# Reading a nanobody interface on a DUF1330 protein, mutation by mutation

The starting design was a 123-residue nanobody modelled against a largely helical surface of a DUF1330 domain-containing protein from Dietzia. Every structure and binding outcome here was computed, not measured.

Target sequence: MTVRLCVLLWPYPGREGALLRYENRVLPLIAEHGGTVCSRDQVLRESDADPSEVQRIDFPDARALDAFMSDPRRIRLEHEREASIARTDVLRLA

Starting nanobody: QVQLQESGGGLVQAGGSLRLSCTTSGRTLSNSPMSWFRQAPGEEREFVGAISPNGKYTDYADSVKGRFTISRDNAKNTFYLQMNSLKTEDTAVYYCAAFIVNRRVFGETYKYWGQGTQVTVSS

Structure prediction before any mutation:
């Protein structure tokens, strides 16, 4: 069953560039697991309450998603994620 | 609860070799990626390398690529770091870590750290 996700990302204050650099490095790994980054949109933020980035991501099944989450190359980037992204919300779409 | 314990650290001369082990207790970690990190005094914790749950895939920091090898023996719940051609800049406390993906809250990863083992490389 296809996994369809909407991902909302909040950077730490002053870390907007770091979030972009992290996402530039991690998102290409999705294709290697059969996933698709359907869209990646920067948000015109009015305050820190708004996310800075919204992503639509599809995976062919839960196994592909799990493989991406467990990829050593993604694990390598975890420190960069922790230093740049304060909050992540994910919606599973029908 | 997961507990991780490193062993095998010590003093070694530059150019030498050392093998670190990480044993786990509590939860079985055969389905989790495992990694090694290191931290020198006054520095941030630095990624060394990681290995996939089935042991098939690895990745390494550029600074250790070709010199360090990560492996795991899931039957023994043990995870290894073989360090060859050691340099003085490899001196650090080495930590093993388990990264457990939270499948109920997508994007969240539970991280469990060992206590660390000191590696000192003398010139």
């Amino acid at each position: 069953m296809t996994v369809r996700l909407c991902v909302l990302l909040w950077p730490y204050p002053g870390r907007e560039g770091a979030l972009l650099r992290y996402e530039n490095r991690v998102l290409p790994l999705i294709a290697e697991h059969g996933g698709t980054v359907c869209s990646r949109d920067q948000v015109l933020r009015e305050s820190d309450a708004d996310p800075s980035e919204v992503q639509r991501i599809d995976f062919p099944d839960a196994r592909a998603l799990d493989a991406f989450m467990s990829d050593p190359r993604r694990i390598r980037l975890e420190h960069e994620r922790e230093a740049s992204i304060a909050r992540t919300d994910v919606l599973r779409l029908a | 609860q997961v507990q991780l314990q490193e062993s095998g650290g010590g003093l070694v001369q530059a150019g030498g070799s050392l093998r670190l082990s990480c044993t786990t207790s509590g939860r079985t970690l055969s389905n989790s990626p495992m990694s090694w990190f290191r931290q020198a005094p006054g520095e941030e914790r630095e990624f060394v390398g990681a290995i996939s749950p089935n042991g098939k895939y690895t990745d390494y920091a550029d600074s250790v690529k070709g010199r360090f090898t990560i492996s795991r023996d899931n039957a023994k719940n043990t995870f290894y770091l073989q360090m060859n051609s050691l340099k003085t800049e490899d001196t650090a406390v080495y930590y093993c870590a388990a990264f457990i993906v939270n499948r109920r809250v997508f994007g969240e990863t539970y991280k469990y750290w060992g206590q660390g083992t000191q590696v000192t490389v003398s010139s």

Residues are numbered sequentially along each chain, not by an antibody scheme.

The binder's Pro33 in CDR1, along with Ala50, Ser52, Pro53 and Tyr57 in CDR2, covered a patch formed by target Ser70, Pro72 and Ile75. Beside it, binder Phe47, Asp59 and Tyr60 engaged target Arg76. In CDR3, Phe99 lay against target Ile75 and Glu78, while Phe106 reached a hydrophobic cluster of target Leu5, Leu65, Met69 and Val90. Binder Arg103 and Lys111 formed salt bridges with target Asp66 and Glu82, respectively.

Each mutant was made from the best design so far and compared with it.

## D59Y

Think of D59Y as a large downgrade to predicted binding. Asp59 in CDR2 had rested against target Pro72 and Arg73 and formed a salt bridge with Arg76. The mutant could not be placed reliably, plausibly because a bulky, neutral tyrosine cannot supply that charge pairing. Asp59 stayed.

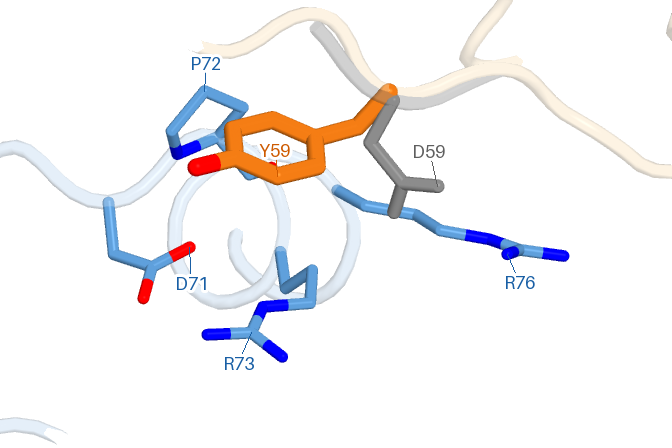
D59Y laid onto the earlier pose, with the old side chain gray, the new one orange, and target Asp71, Pro72, Arg73 and Arg76 blue. Each close-up shows one of several predicted models, with close polar atoms joined by dashes; the description keeps to bonds found in a majority of the models.

## S35K

In the predictions, S35K appeared to compromise binding severely. Ser35 in CDR1 had only grazed target Ile75, and with lysine no dependable pose emerged. A long, charged side chain probably fitted poorly beside that hydrophobic residue, and the mutation was dropped.

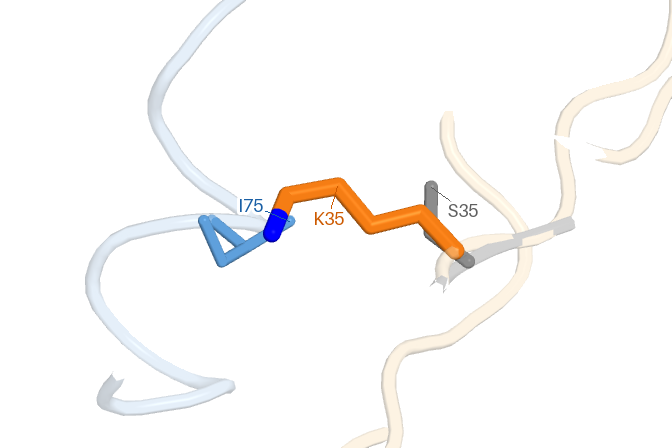
S35K laid onto the earlier pose, beside target Ile75.

## P33L

With P33L in place, the binder was predicted to outperform the starting design. In CDR1, leucine kept proline's contacts with target Ser70 and Ile75 and added Pro72, suggesting that it filled the patch more completely. Elsewhere, binder Phe37, Val105 and Phe106 gained contacts with target Ile75, Thr88 and Ile57, respectively. P33L was carried forward.

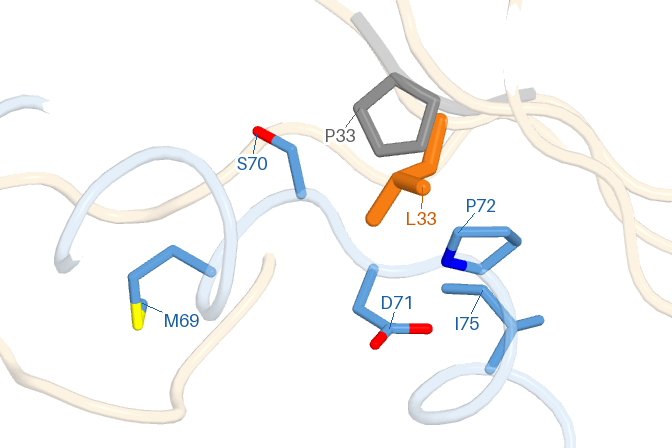
P33L with target Met69, Ser70, Asp71, Pro72 and Ile75.

## S52L

Where S52L was made, predicted affinity fell steeply. Ser52 in CDR2 had been lightly brushing target Ser70 and Pro72, and the leucine mutant had no trustworthy placement. Light contact need not mean spare room, and leucine may have crowded the surface. Ser52 was retained.

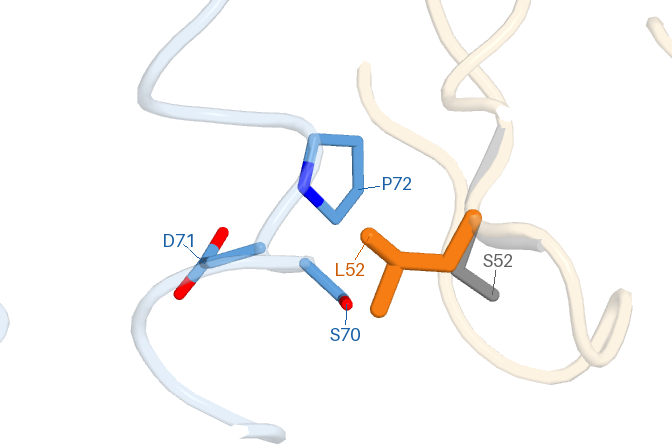
S52L laid onto the earlier pose, near target Ser70, Asp71 and Pro72.

## L33I

Think of L33I as an upgrade to predicted binding. Both isomers touched target Ser70, Pro72 and Ile75, so the contacts did not explain the gain. Isoleucine branches closer to the backbone and may have fitted the same space more snugly. Ile33 was carried forward.

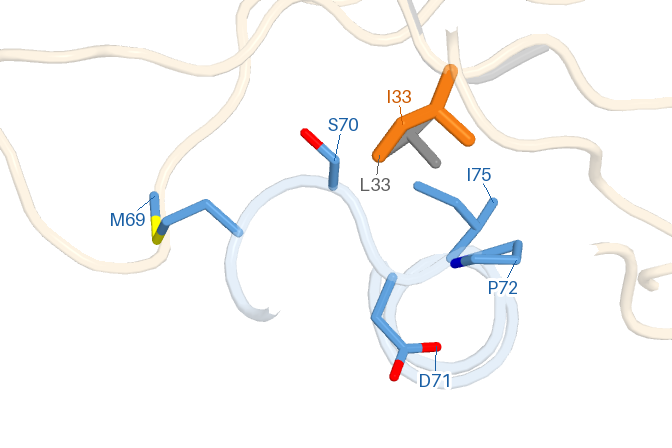
L33I with target Met69, Ser70, Asp71, Pro72 and Ile75.

## F99L

As modelled, F99L appeared to weaken binding greatly. Phe99 in CDR3 had pressed against target Ile75, which leucine scarcely reached. The pose shifted: binder Tyr57 picked up target His33 and Arg73, but binder Ile33 lost target Pro72, and framework Phe37 and Phe47 lost target Ile75. The ring probably braced this whole patch, and Phe99 stayed.

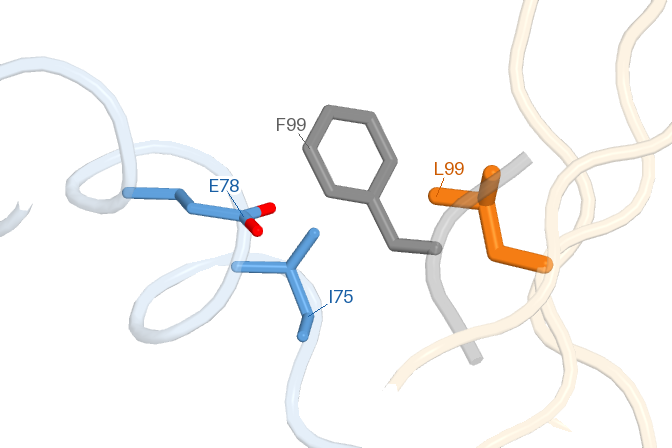
F99L with target Ile75 and Glu78.

## V101Y

With V101Y in place, the binder roughly matched the best design so far in predicted binding. Tyrosine met target Met69 as valine had, while further along CDR3, Val105 lost target Thr88 and Phe106 lost target Val7 and Ile57. The extra bulk brought no evident benefit and was not kept.

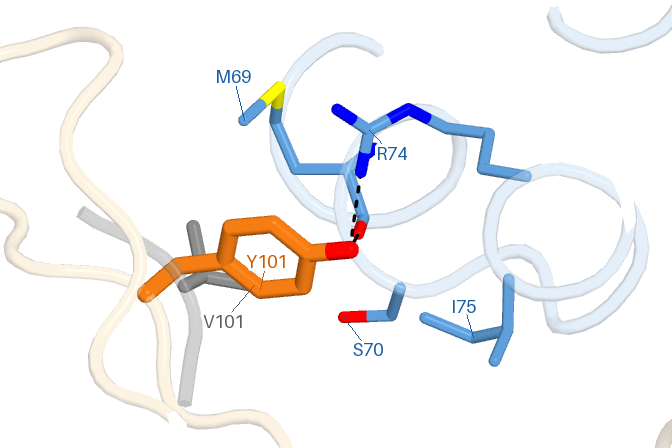
V101Y with target Met69, Ser70, Arg74 and Ile75.

## F106Y

Where F106Y was made, computed affinity was essentially preserved. In CDR3, tyrosine kept target Leu5, Val7, Met69 and Val90 and a backbone hydrogen bond to Arg81, but exchanged Ile57, Phe59, Leu65 and Phe68 for Thr88. Binder Val105 lost target Thr88, and binder Thr109 gained a hydrogen bond to target Glu78. Gains and losses may have cancelled, and the mutation was not adopted.

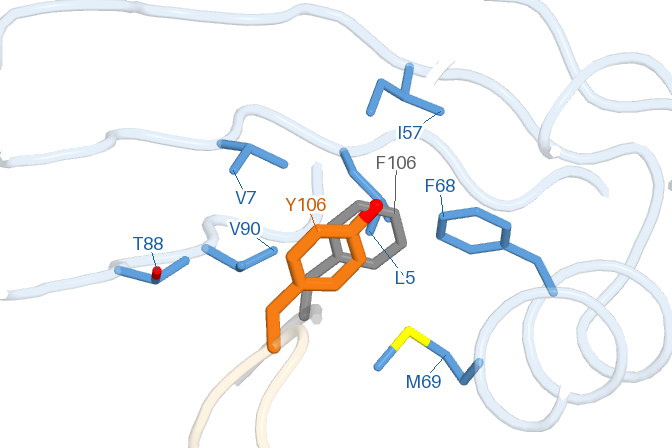
F106Y with target Leu5, Val7, Ile57, Phe68, Met69, Thr88 and Val90.

## S35T

Think of S35T as a downgrade to predicted binding. Serine's faint contact with target Ile75 disappeared, and binder Phe37, Phe47 and Ala50 lost that residue too. New contacts elsewhere, including a hydrogen bond from binder Thr109 to target Glu78, did not compensate. Even an added methyl group seemed to disturb the local packing, so Ser35 stayed.

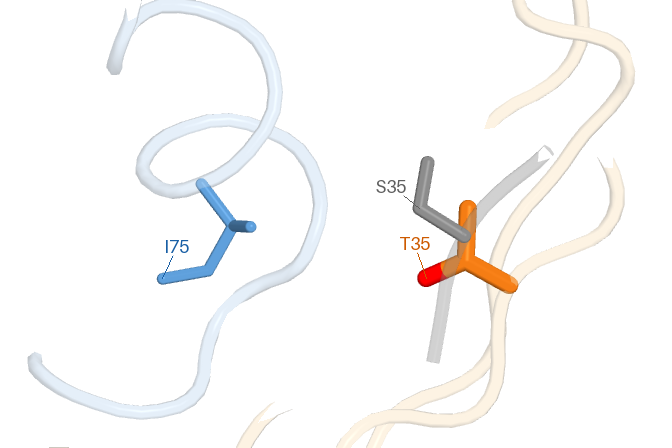
S35T beside target Ile75.

## T58K

In the predictions, T58K appeared to be neutral. Threonine and lysine alike only skimmed target Pro72, suggesting that this CDR2 side chain contributed little to the interface. Thr58 was retained.

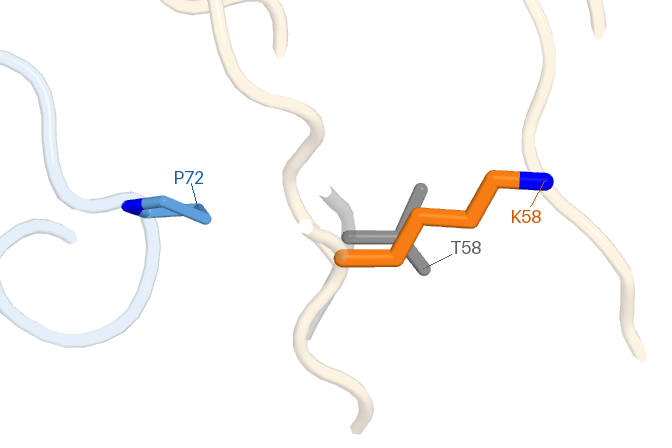
T58K beside target Pro72.

## R104K

With R104K in place, the binder was predicted to be about level with the best design so far. Arg104 in CDR3 had just grazed target Val90, and lysine kept the positive charge without any consistent contact. There was apparently little to lose, and the mutation was set aside.

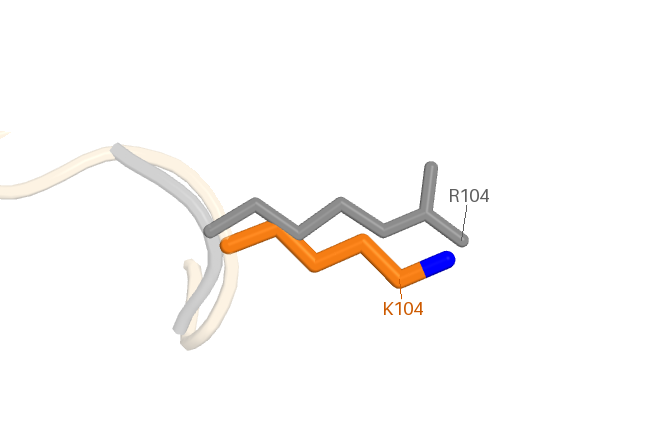
R104K, with no target residue close enough to be drawn.

## V101P

Where V101P was made, predicted affinity climbed. Proline lay against target Met69 just as valine and tyrosine had, so contacts alone gave no explanation. Its ring restricts the backbone and may have held CDR3 in a shape suited to binding. Pro101 was carried forward alongside Ile33.

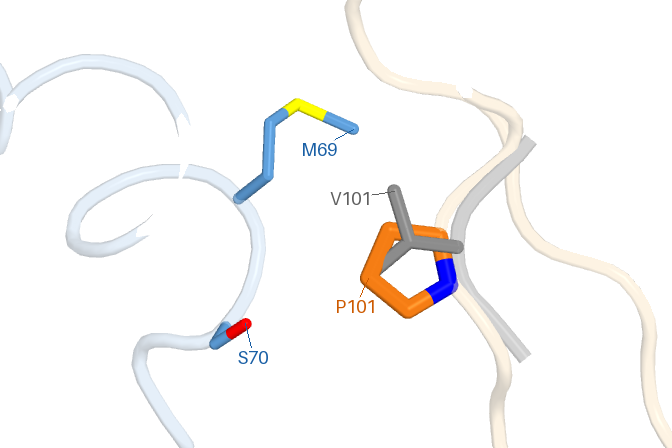
V101P with target Met69 and Ser70.

## R104L

Think of R104L as a neutral mutation for predicted binding. Leucine, like arginine, made only glancing contact with target Val90. Together with R104K, this suggested that the interface depended little on the charge or shape here. Arg104 remained.

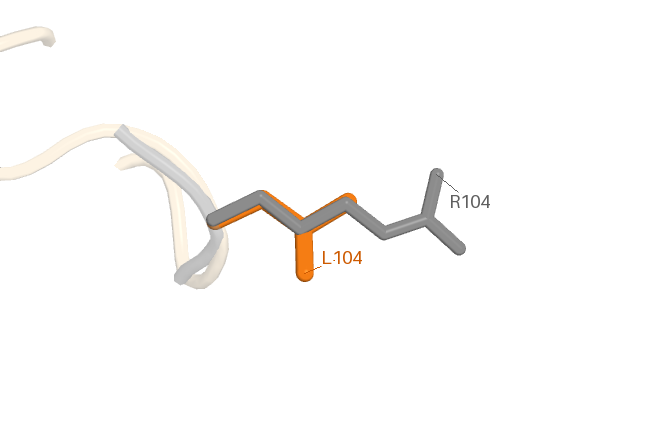
R104L, with no target residue near enough to be shown.

## I33F

As modelled, I33F appeared to damage binding badly. Isoleucine had touched target Ser70, Pro72 and Ile75, whereas phenylalanine kept only Ile75. The pose moved, separating binder Phe37 and Phe47 from target Ile75 and binder Ala50 from target Pro72. The ring was probably too large for the site, and Ile33 stayed.

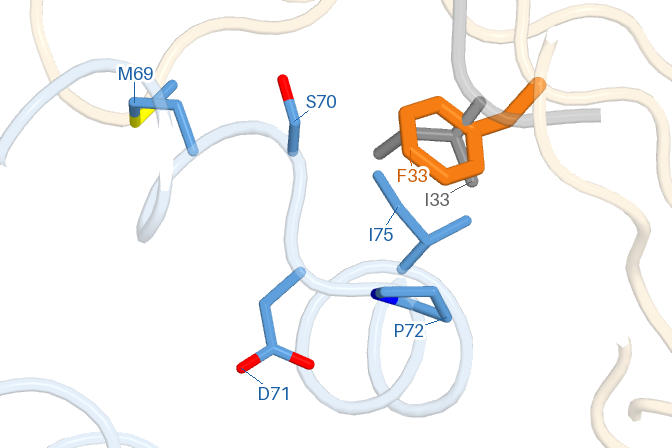
I33F with target Met69, Ser70, Asp71, Pro72 and Ile75.

## F106I

With F106I in place, the binder outperformed the best design so far in predicted binding. Isoleucine retained target Val7, Phe59, Leu65 and Phe68 but gave up Leu5, Ile57, Met69 and Val90, while binder Phe99 gained target Glu78. A compact hydrophobic side chain may have let CDR3 settle better despite touching less of the target. Ile106 was carried forward.

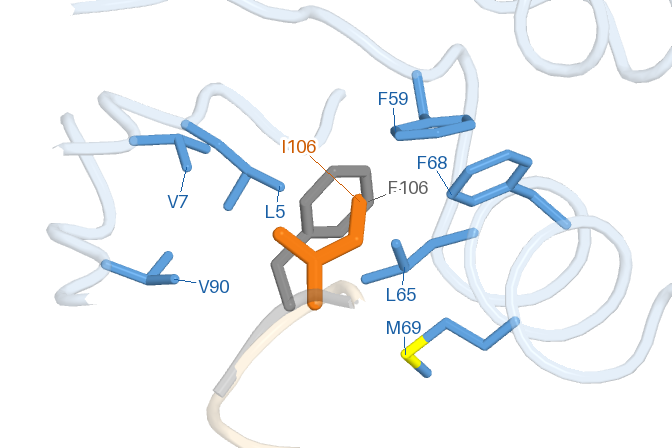
F106I with target Leu5, Val7, Phe59, Leu65, Phe68, Met69 and Val90.

## R103H

Where R103H was made, computed affinity held about steady. By this stage Arg103 in CDR3 no longer had its starting salt bridge and merely brushed target Met69. Histidine formed a hydrogen bond to target Asp66, but binder Phe99 lost target Glu78, perhaps an even trade. Arg103 was kept.

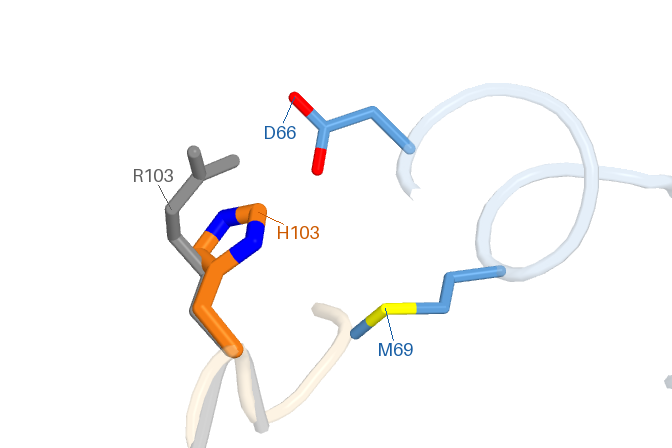
R103H with target Asp66 and Met69.

## I106Y

Think of I106Y as a downgrade to predicted binding. Tyrosine lost target Phe59 while adding Leu5, Ile57, Met69, Val90 and a backbone hydrogen bond to Arg81, so broader contact again did not mean a better result. Since tyrosine had earlier matched phenylalanine, the ring's bulk was a likelier cause than the hydroxyl. Ile106 stayed.

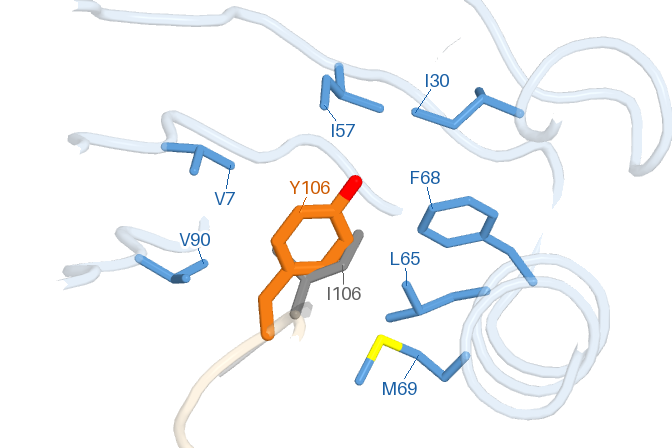
I106Y with target Val7, Ile30, Ile57, Leu65, Phe68, Met69 and Val90.

## I33Y

In the predictions, I33Y appeared to compromise binding severely. Isoleucine had nestled against target Ser70, Pro72 and Ile75, but the tyrosine mutant found no convincing pose. As with phenylalanine, an aromatic ring seemed to overfill the space, and the mutation was discarded.

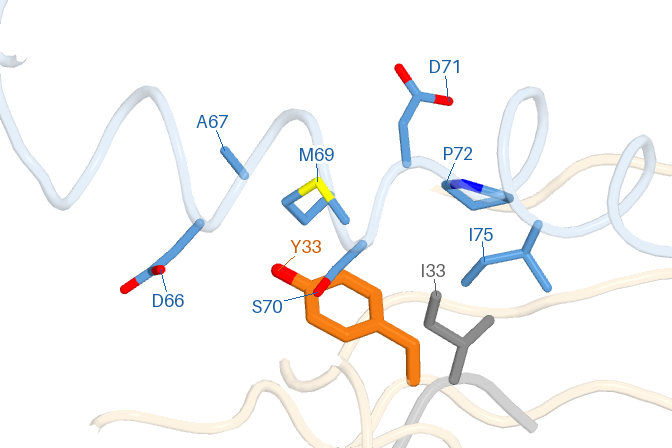
I33Y laid onto the earlier pose, near target residues including Met69, Ser70, Pro72 and Ile75.

## F99A

With F99A in place, the binder was predicted to fall far below the best design so far. Phenylalanine had covered target Ile75 and Glu78, whereas alanine made no lasting contact. Binder Ile33, Ile106 and Lys111 also lost packing against target Pro72, Phe59 and Glu78, respectively. Gains elsewhere, including a salt bridge from binder Asp62 to target Arg76, apparently could not replace the ring. Phe99 stayed.

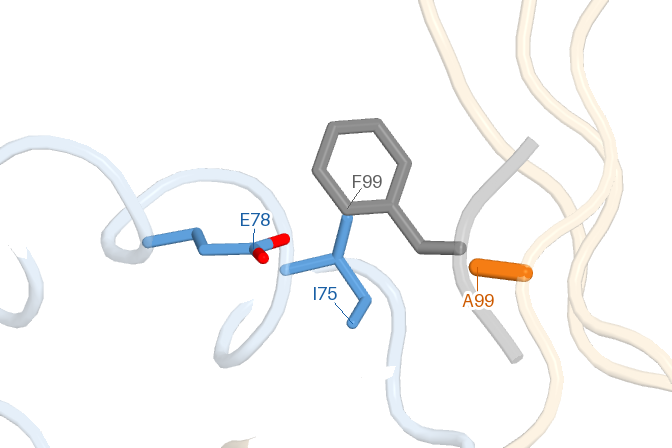
F99A with target Ile75 and Glu78.

## P33I/V101P/F106I

The overall best design differed from the start by P33I/V101P/F106I. It ranked far above the start in predicted binding, and its interface was modelled with confidence.

Final sequence: QVQLQESGGGLVQAGGSLRLSCTTSGRTLSNSIMSWFRQAPGEEREFVGAISPNGKYTDYADSVKGRFTISRDNAKNTFYLQMNSLKTEDTAVYYCAAFIPNRRVIGETYKYWGQGTQVTVSS

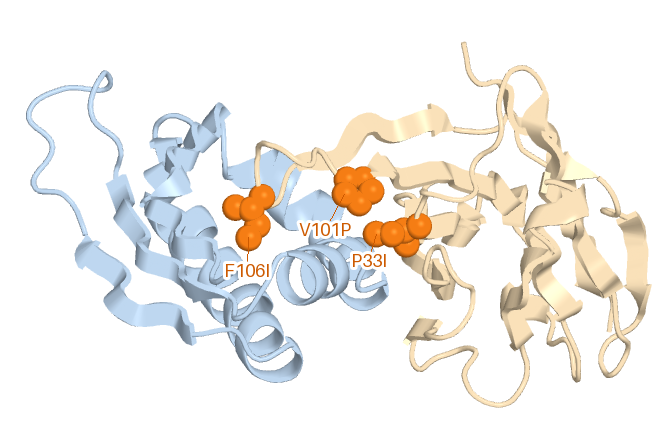
The whole final complex, with the target pale blue, the binder pale orange and the P33I/V101P/F106I side chains as orange spheres.

## What this target wants from a binder

The predictions favored close, mostly hydrophobic packing around target Ser70, Pro72 and Ile75. Isoleucine served best at binder position 33 and phenylalanine at 99, with Phe37, Phe47, Ala50, Pro53 and Tyr57 completing the cover. In CDR3, they favored proline at 101 against target Met69 and a compact isoleucine at 106 against target Val7, Phe59, Leu65 and Phe68. Complementary charges accompanied this packing, with binder Asp59 pairing with target Arg76 and binder Lys111, which was never varied, with target Glu78 and Glu82.

On the binder, the predictions argued against aromatic rings at 33 and 106, smaller side chains at 99, larger replacements for the serines at 35 and 52, and trading Asp59 for tyrosine. Positions 58, 103 and 104 tolerated the substitutions tried without benefiting from them. Overall, the predictions favored side chains suited in size and shape to their sites over those that simply touched more of the target.